The starting design is a nanobody that sits against a largely helical surface of an HTH hxlR-type domain-containing protein from Bacteroidota. Every structure and binding outcome described here is a computer prediction, and none has been measured.

Target sequence, possibly one domain of the protein: MSTYQRKTPLKNDCAIEKALHVISGKWKPAILSTLLQHNLRLKDIQQGLPEASKRALTQQLGEMLNDGLIQKKDFDVYPKRTEYSITPLGSKLVTVFESLTEFGENL

Starting nanobody: QVQLVESGGGLVQAGGSLRLSCAASGIVFRLNAMAWYRQDPGKQRALVARITSRGRTDYDDSVKGRFTISRDNAKNTVHLQMNSLKPEDTAVYYCNAEEQLIKWEYWGQGTQVTVSS

The two are predicted to dock like this:
Amino acid sequence: MSTYQRKTPLKNDCAIEKALHVISGKWKPAILSTLLQHNLRLKDIQQGLPEASKRALTQQLGEMLNDGLIQKKDFDVYPKRTEYSITPLGSKLVTVFESLTEFGENL
Amino acid sequence: QVQLVESGGGLVQAGGSLRLSCAASGIVFRLNAMAWYRQDPGKQRALVARITSRGRTDYDDSVKGRFTISRDNAKNTVHLQMNSLKPEDTAVYYCNAEEQLIKWEYWGQGTQVTVSS
């Protein structure tokens, strides 16, 4: 007989599930993997992912901003230039994506 | 900042061999397909060999059986073993990296290969 039962879902308290949650999304792996290499404007992302709607990209960029993985920089120039870049937290994804790629190569 | 640095080019006699190397930095290497292109004077760059992140290779017909592309993911390097070289292999050879998800490309500065008859 177990003396303990979990009252909360493991998803909320599990580090691996927290990690998977913030990188999961149809377009998030592609955007994050590129941002680990260089900054992107929205039009650069649209050009590289033409099958993605602007609405979906904007929503997933907003989620990654809220999760602290990326940051947005506005340049005070004409025409206005806005770039997305990886944060120090997001930069830790380098080894994560390398490991996921290696694992995926064995499936 | 992505950088691709080629080495191993030079002058070699027909029938000889060269091994080109490309060191990549500033990329997540396993997320990029790697390739060698060549450029003859006055022509566009042409694919010589490509190796995907999964290790699948593709070669131009003119080099099949003579050239071998390989990658070392631990050292972030890609190589082109060039055997049975012919004078028509004379060109500038460029290392290329292509992101598999968004399809951005990066280029090295190129290395000269000259094959004398």

Residues are numbered sequentially along each chain, without an antibody numbering scheme. In the nanobody's CDR1, I27 rests on target Q37, while N32 and the backbone of V28 hydrogen-bond to it. V28 also touches target L36, R30 lies against T101 and E102, and L31 against S33, F97 and T101.

In CDR3, E99 hydrogen-bonds to target T34 and Q37, L101 touches A30, and I102 covers A30, T34, G48 and L49. W104 meets target H38, L40 and D44, and Y106 hydrogen-bonds to H38. Substitutions are always in the nanobody, and each mutant is built on and compared with the current lead, the best design so far.

The mutant V28A with R30N ranks lower than the starting design. Both substitutions shorten CDR1 side chains that touched the target, V28 at L36 and R30 at T101 and E102, and a positive charge beside that glutamate disappears. The complex cannot be placed reliably, so the new contacts are unknown.

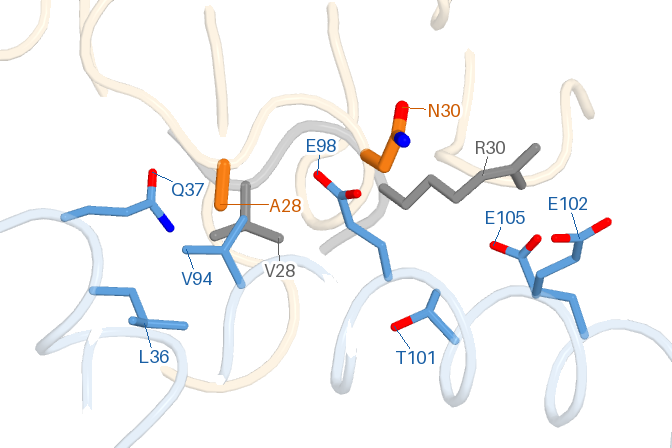
V28A and R30N near target L36, Q37, T101 and E102, with old side chains gray, new ones orange and target residues blue. Here and below, any dashes link polar atoms that lie close in one sampled model; only those that persist from model to model count as bonds in the text.

Pairing V28A with L31V also scores below the start, with no dependable binding geometry. Valine is shorter than leucine and may not reach target S33, F97 and T101, though the repeated V28A could equally be responsible.

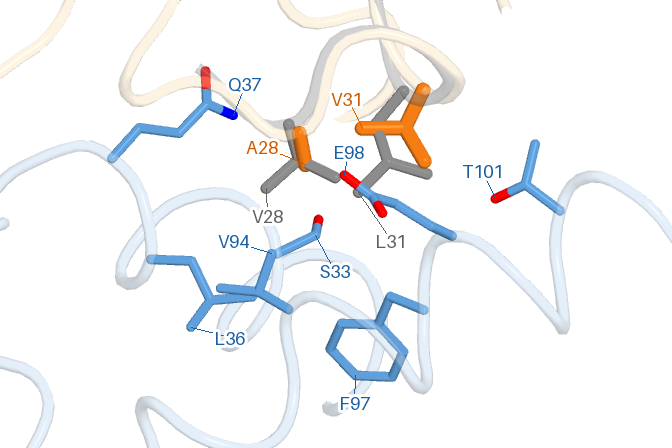
L31V and V28A with target S33, L36, Q37, F97 and T101.

R30Q with L101P is a poorer predicted binder. Glutamine removes the charge next to target E102, and proline constrains the CDR3 backbone where leucine touched target A30. The modelled placement is too uncertain to show which matters.

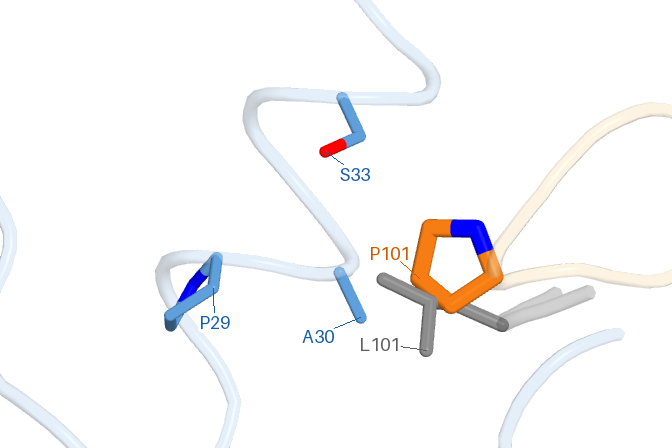
L101P with target P29, A30 and S33.

V28T with S53R ranks lower. Threonine puts a hydroxyl where valine met the nonpolar target L36, and arginine adds bulk to a CDR2 position that only grazed target E105. Opposite charges might be expected to attract there, but no reliable complex emerges.

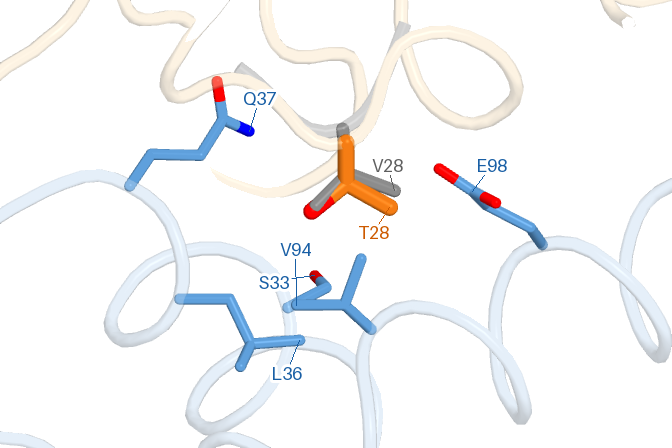
V28T with target L36, Q37, V94 and E98.

G26P with I27K scores below the starting design, which remains the current lead. G26 brushed target Q37 and I27 rested on it. Stiffening the loop or adding a charge may disturb this part of CDR1, although the binding geometry is again unresolved.

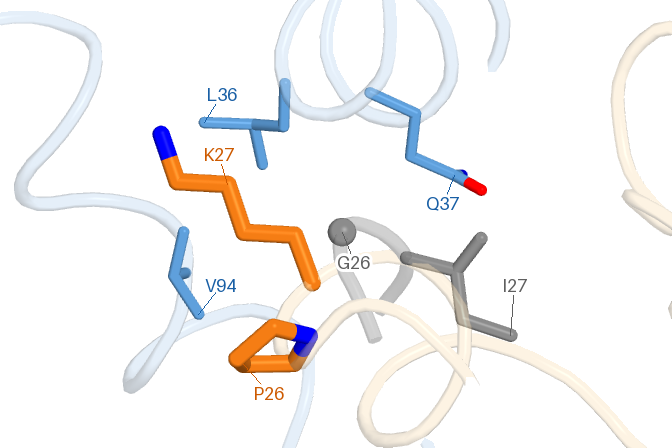
I27K and G26P with target L36, Q37 and V94.

R54V with Y106L ranks higher and becomes the current lead. In CDR2, R54 hardly reached target E105, whereas valine lies against both E102 and E105, and nanobody R56 gains a hydrogen bond to the E105 backbone. Glutamate has a nonpolar stem, which a compact hydrophobic side chain can cover.

There are losses too: L106 gives up the tyrosine's hold on target H38, I27 loosens from Q37, and V28 leaves L36. The contacts suggest that CDR2 supplies the gain, but the substitutions are not tested separately.

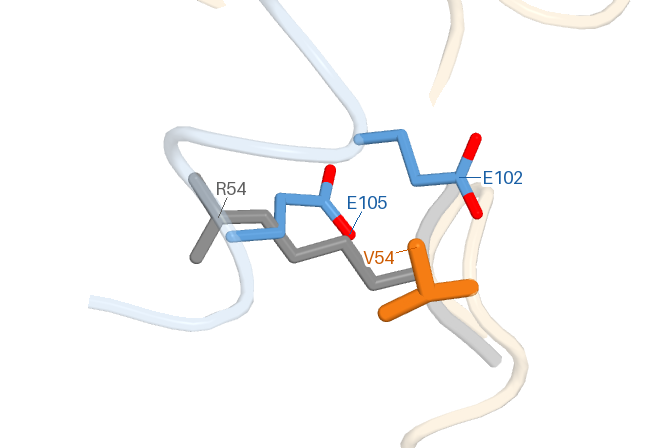
R54V with target E102 and E105, the old binder laid onto the new pose.

V28S with K103N is a poorer predicted binder than the new lead, and its position on the target is uncertain. K103 in CDR3 had no persistent contact, while V28 lay against target Q37. Losing the valine's nonpolar surface is a plausible cause, though an effect of K103N on the loop cannot be excluded.

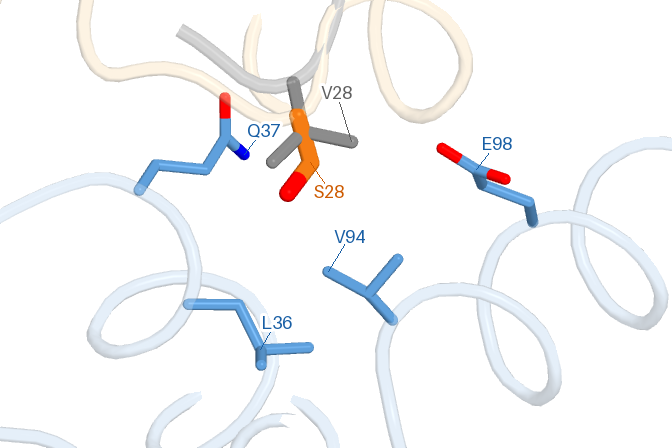
V28S with target L36, Q37, V94 and E98.

S53E with L106F ranks lower. S53 lightly touched target T101 and E105, so glutamate there would bring a negative charge toward an acidic stretch of helix. L106 had no lasting contact to lose. Repulsion is a reasonable guess, but there is no trustworthy structure to check it against.

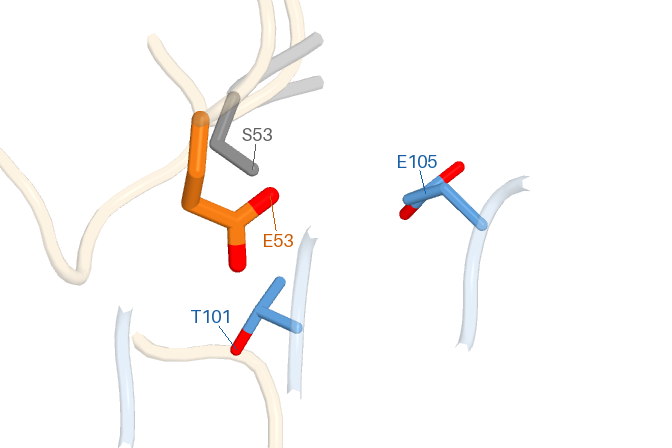
S53E with target T101 and E105.

V28I with E99A scores below the current lead. The larger isoleucine reaches target L36 and V94 as well as Q37, but the backbone hydrogen bond at position 28 is gone. Alanine also drops the hydrogen bonds that E99 makes in the lead to target Q37 and H38. The added nonpolar contact apparently does not repay these losses.

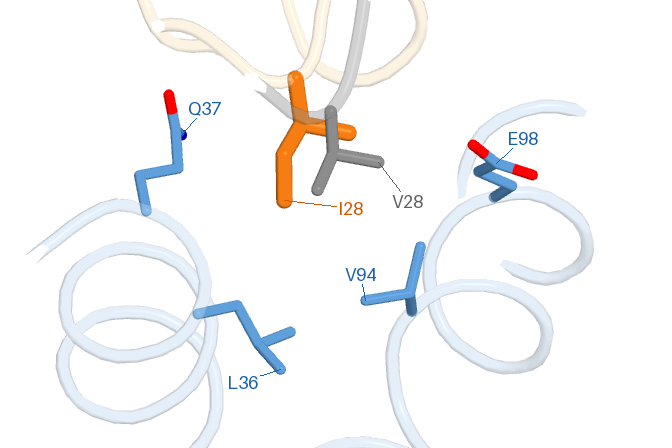
V28I with target L36, Q37, V94 and E98.

E99N with L101Y ranks lower as well. Asparagine shortens and neutralizes the side chain that bonded to target Q37 and H38, while tyrosine puts a large ring where leucine met target P29 and A30. Crowding is possible, but the complex is too poorly defined to tell.

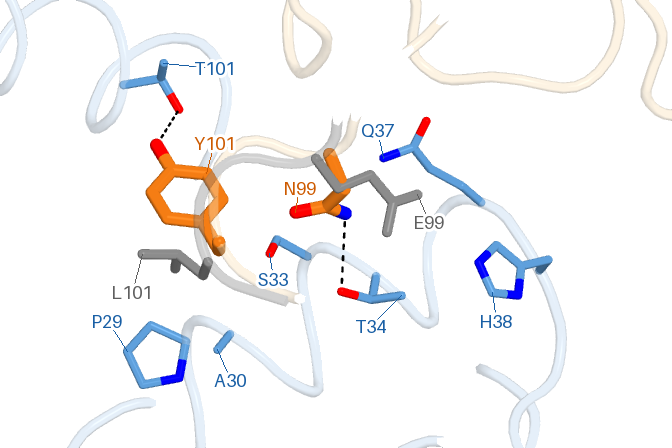
L101Y and E99N with target P29, A30, T34, Q37 and H38.

E99D with L101G is a far better predicted binder and takes over as the current lead. The shorter aspartate trades target Q37 and H38 for T34, lying against it and forming a hydrogen bond. Glycine only skims target A30, S33 and T34, yet its neighbors gain: nanobody Q100 settles on target T101, and the backbone of I102 hydrogen-bonds to T34.

Removing the leucine probably lets CDR3 sit closer to the helix, with aspartate the right length for that fit. A position can serve the interface by making room.

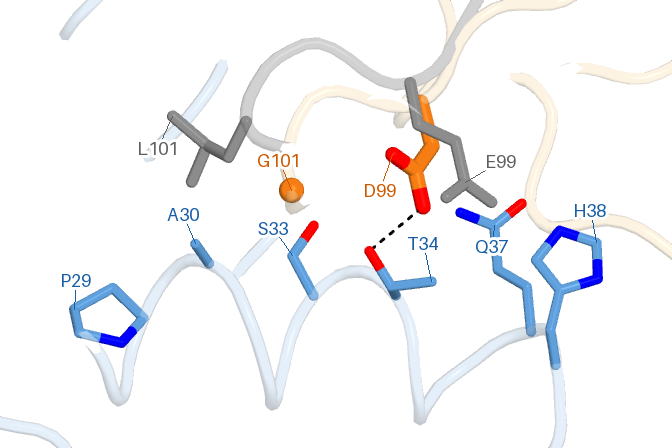
E99D and L101G with target P29, A30, S33, T34, Q37 and H38.

V28I with G101L ranks far lower. I28 keeps the valine's contacts and adds target L36, and the restored leucine touches target A30 and L49. However, nanobody D99 no longer lies against T34, and Q100 loses both T101 and a hydrogen bond to target E105. This supports the idea that bulk at 101 displaces the loop, although V28I may share the blame.

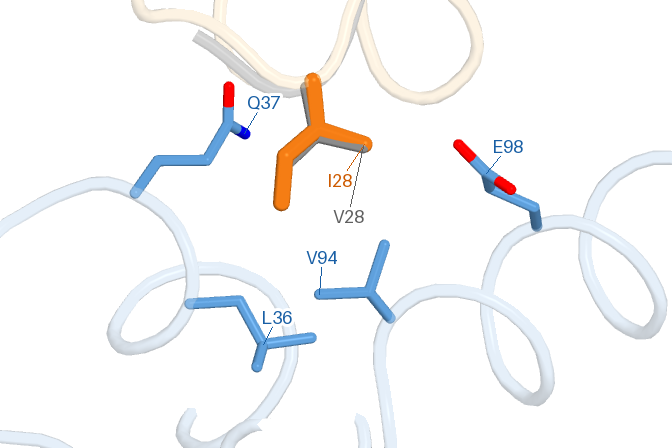
V28I with target L36, Q37, V94 and E98.

D99S with L106F scores below the current lead. Phenylalanine touches target H38, as L106 does in this lead, but serine loses the hydrogen bond to target T34. Nanobody I102 loses its backbone bond to T34 too, and Q100 leaves target T101. New contacts from I102 to target I45 and from W104 to H38 seem not to compensate, suggesting that aspartate helps hold the loop in place.

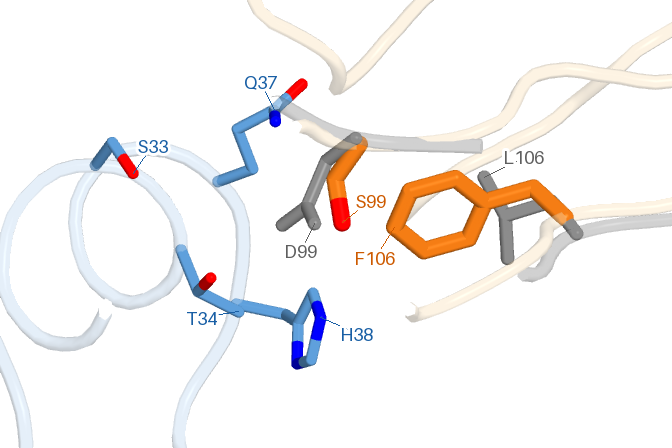
D99S and L106F with target S33, T34, Q37 and H38.

L31G with V54H is a much poorer predicted binder, with no well-defined complex. Glycine strips away the side chain covering target L36, F97 and E98, and histidine puts a larger, polar ring where valine fitted against E102 and E105. Either loss of fit could explain the drop.

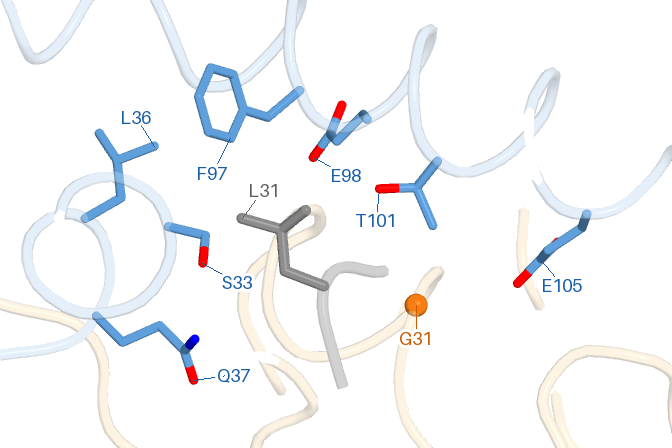
L31G with target S33, L36, F97 and E98.

T52V with L106Y ranks higher, and both substitutions are carried into the current lead. In CDR2, exchanging threonine's hydroxyl for a methyl turns a glancing contact with target E105 into a firm one, and nanobody S53 now hydrogen-bonds to target E102. The original tyrosine returns at 106 and makes a hydrogen bond to target H38 that leucine and phenylalanine side chains cannot.

V28 loses target V94 and W104 loses T34. Both substitutions plausibly help, and the return of tyrosine shows why an edit in a winning pair is worth revisiting.

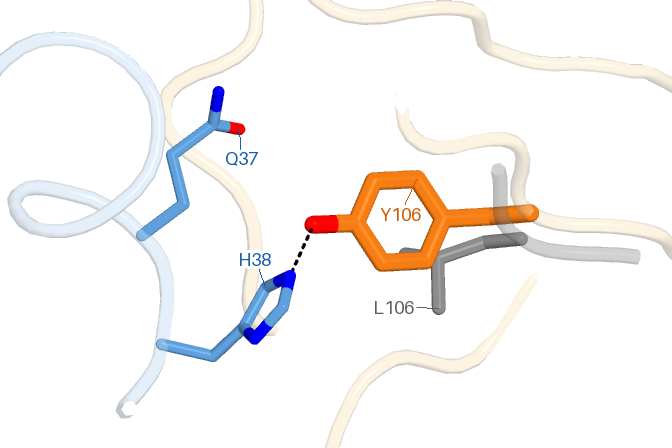
L106Y with target Q37 and H38.

V52H with I102T scores far below the new lead. Histidine makes only faint contact with target E105, and nanobody S53 lets go of E102. T102 keeps most of the isoleucine's neighbors and hydrogen-bonds to target T34, but loses L40 and offers less nonpolar surface to L49. Extra hydrogen bonds from D99 to target S33 and Q37 do not rescue the mutant.

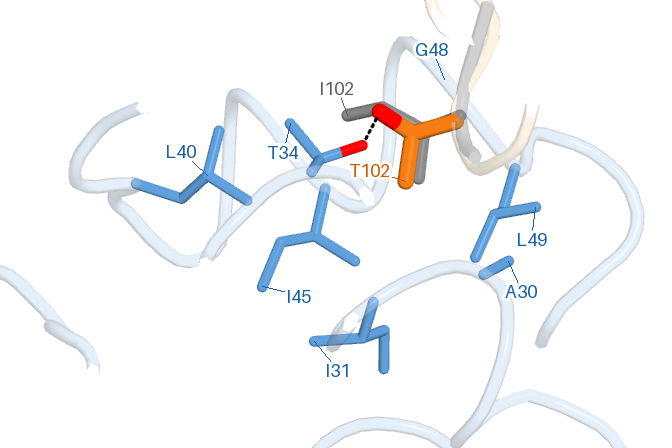
I102T with target A30, T34, L40, G48 and L49.

I27Y with V54L ranks far lower. Tyrosine reaches target V94, but neighboring V28 loses its backbone bond to Q37 and its contact with E98. L54 keeps a backbone hydrogen bond to target E105 but no longer lies against that residue, and S53 loosens from E102. The larger side chains may each unsettle their own loop.

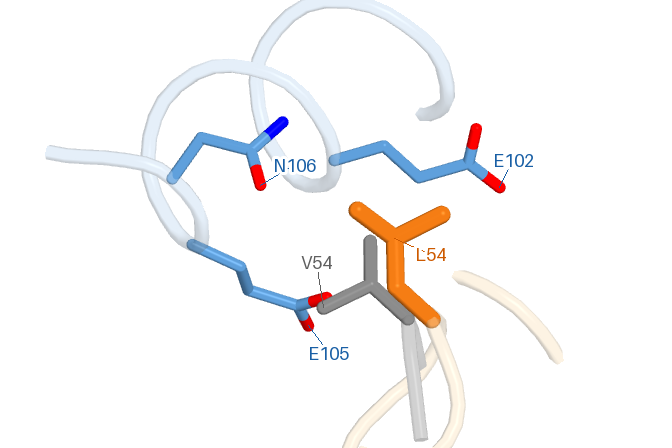
V54L with target E102, E105 and N106.

R30H with Q100Y is a poorer predicted binder. Histidine still touches target E98 but, being shorter and mostly uncharged, loses the salt bridges that R30 makes in the lead to E98 and E102. Nanobody S53 also loses E102. Y100 preserves the glutamine's contacts with target T101 and E105, so the missing charge is the likelier cause.

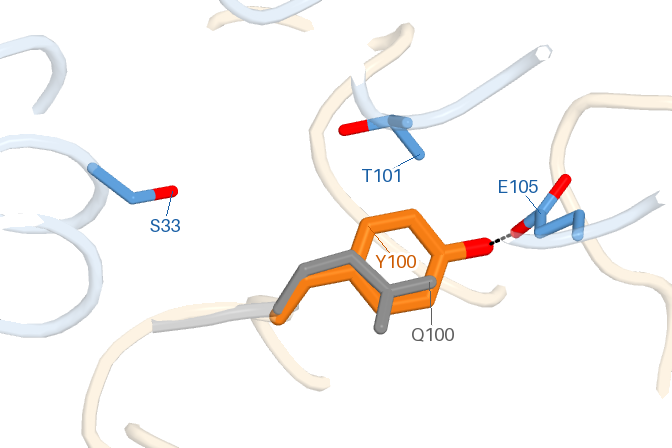
Q100Y with target S33, T101 and E105.

I102S with W104Y scores far below the current lead. Serine keeps target A30 and a hydrogen bond to T34 but gives up L40, G48 and L49. Tyrosine touches T34 and H38 without reaching L40 or D44, and nanobody D99 shifts from T34 to S33. V28 gains target L36 and V94, but uncovering the nonpolar patch under CDR3 probably costs more.

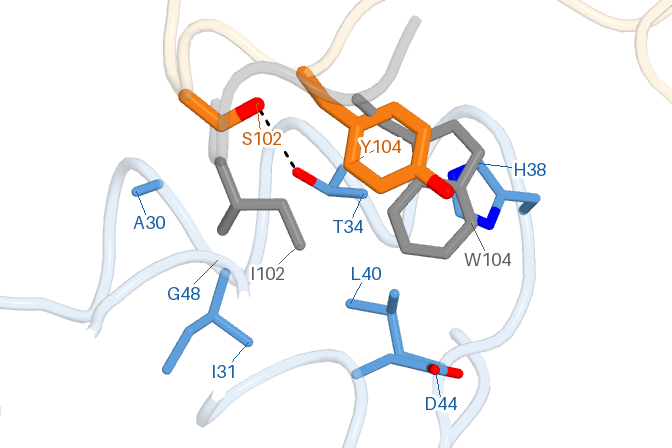
I102S and W104Y with target A30, T34, H38, L40, D44 and G48.

The best design overall carries T52V, R54V, E99D and L101G, with Y106 restored. It ranks far higher than the start, and its interface is predicted with confidence.

Final nanobody: QVQLVESGGGLVQAGGSLRLSCAASGIVFRLNAMAWYRQDPGKQRALVARIVSVGRTDYDDSVKGRFTISRDNAKNTVHLQMNSLKPEDTAVYYCNAEDQGIKWEYWGQGTQVTVSS

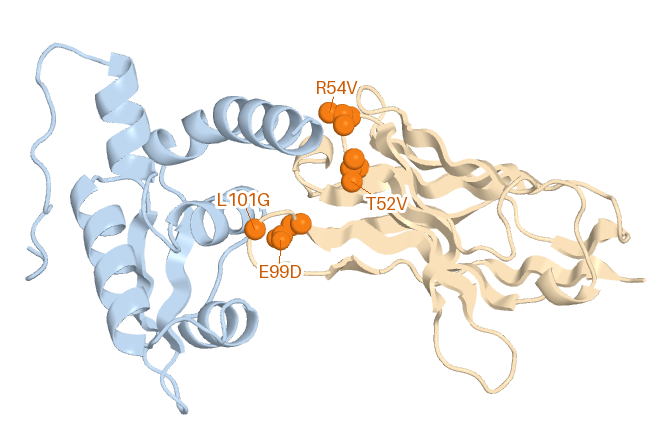
The whole final complex, with the target pale blue, the binder pale orange and side chains that differ from the start as orange spheres.

Since the substitutions all come in pairs, individual preferences are inferences. In CDR3, the predictions favor a close fit around target T34: a short acidic side chain at 99, glycine at 101, and a polar group at 100 that reaches target E105. They favor isoleucine at 102 and tryptophan at 104 over the patch that includes target L40 and L49, and tyrosine at 106 to hydrogen-bond to H38.

Along the acidic helix bearing target E98, E102 and E105, the predictions favor arginine at nanobody position 30 for salt bridges, compact valines at 52 and 54, and serine at 53, with R56 bonding to the target backbone. In CDR1, V28 and N32 hold target Q37, and leucine at 31 covers L36 and F97.

The changes to avoid, on these predictions, are added bulk at 52, 54 or 101, charge at 53, loss of the charge at 30 or 99, smaller side chains at 31, 102 or 104, and replacement of V28. An extra contact is seldom favored when it comes with the loss of neighboring ones.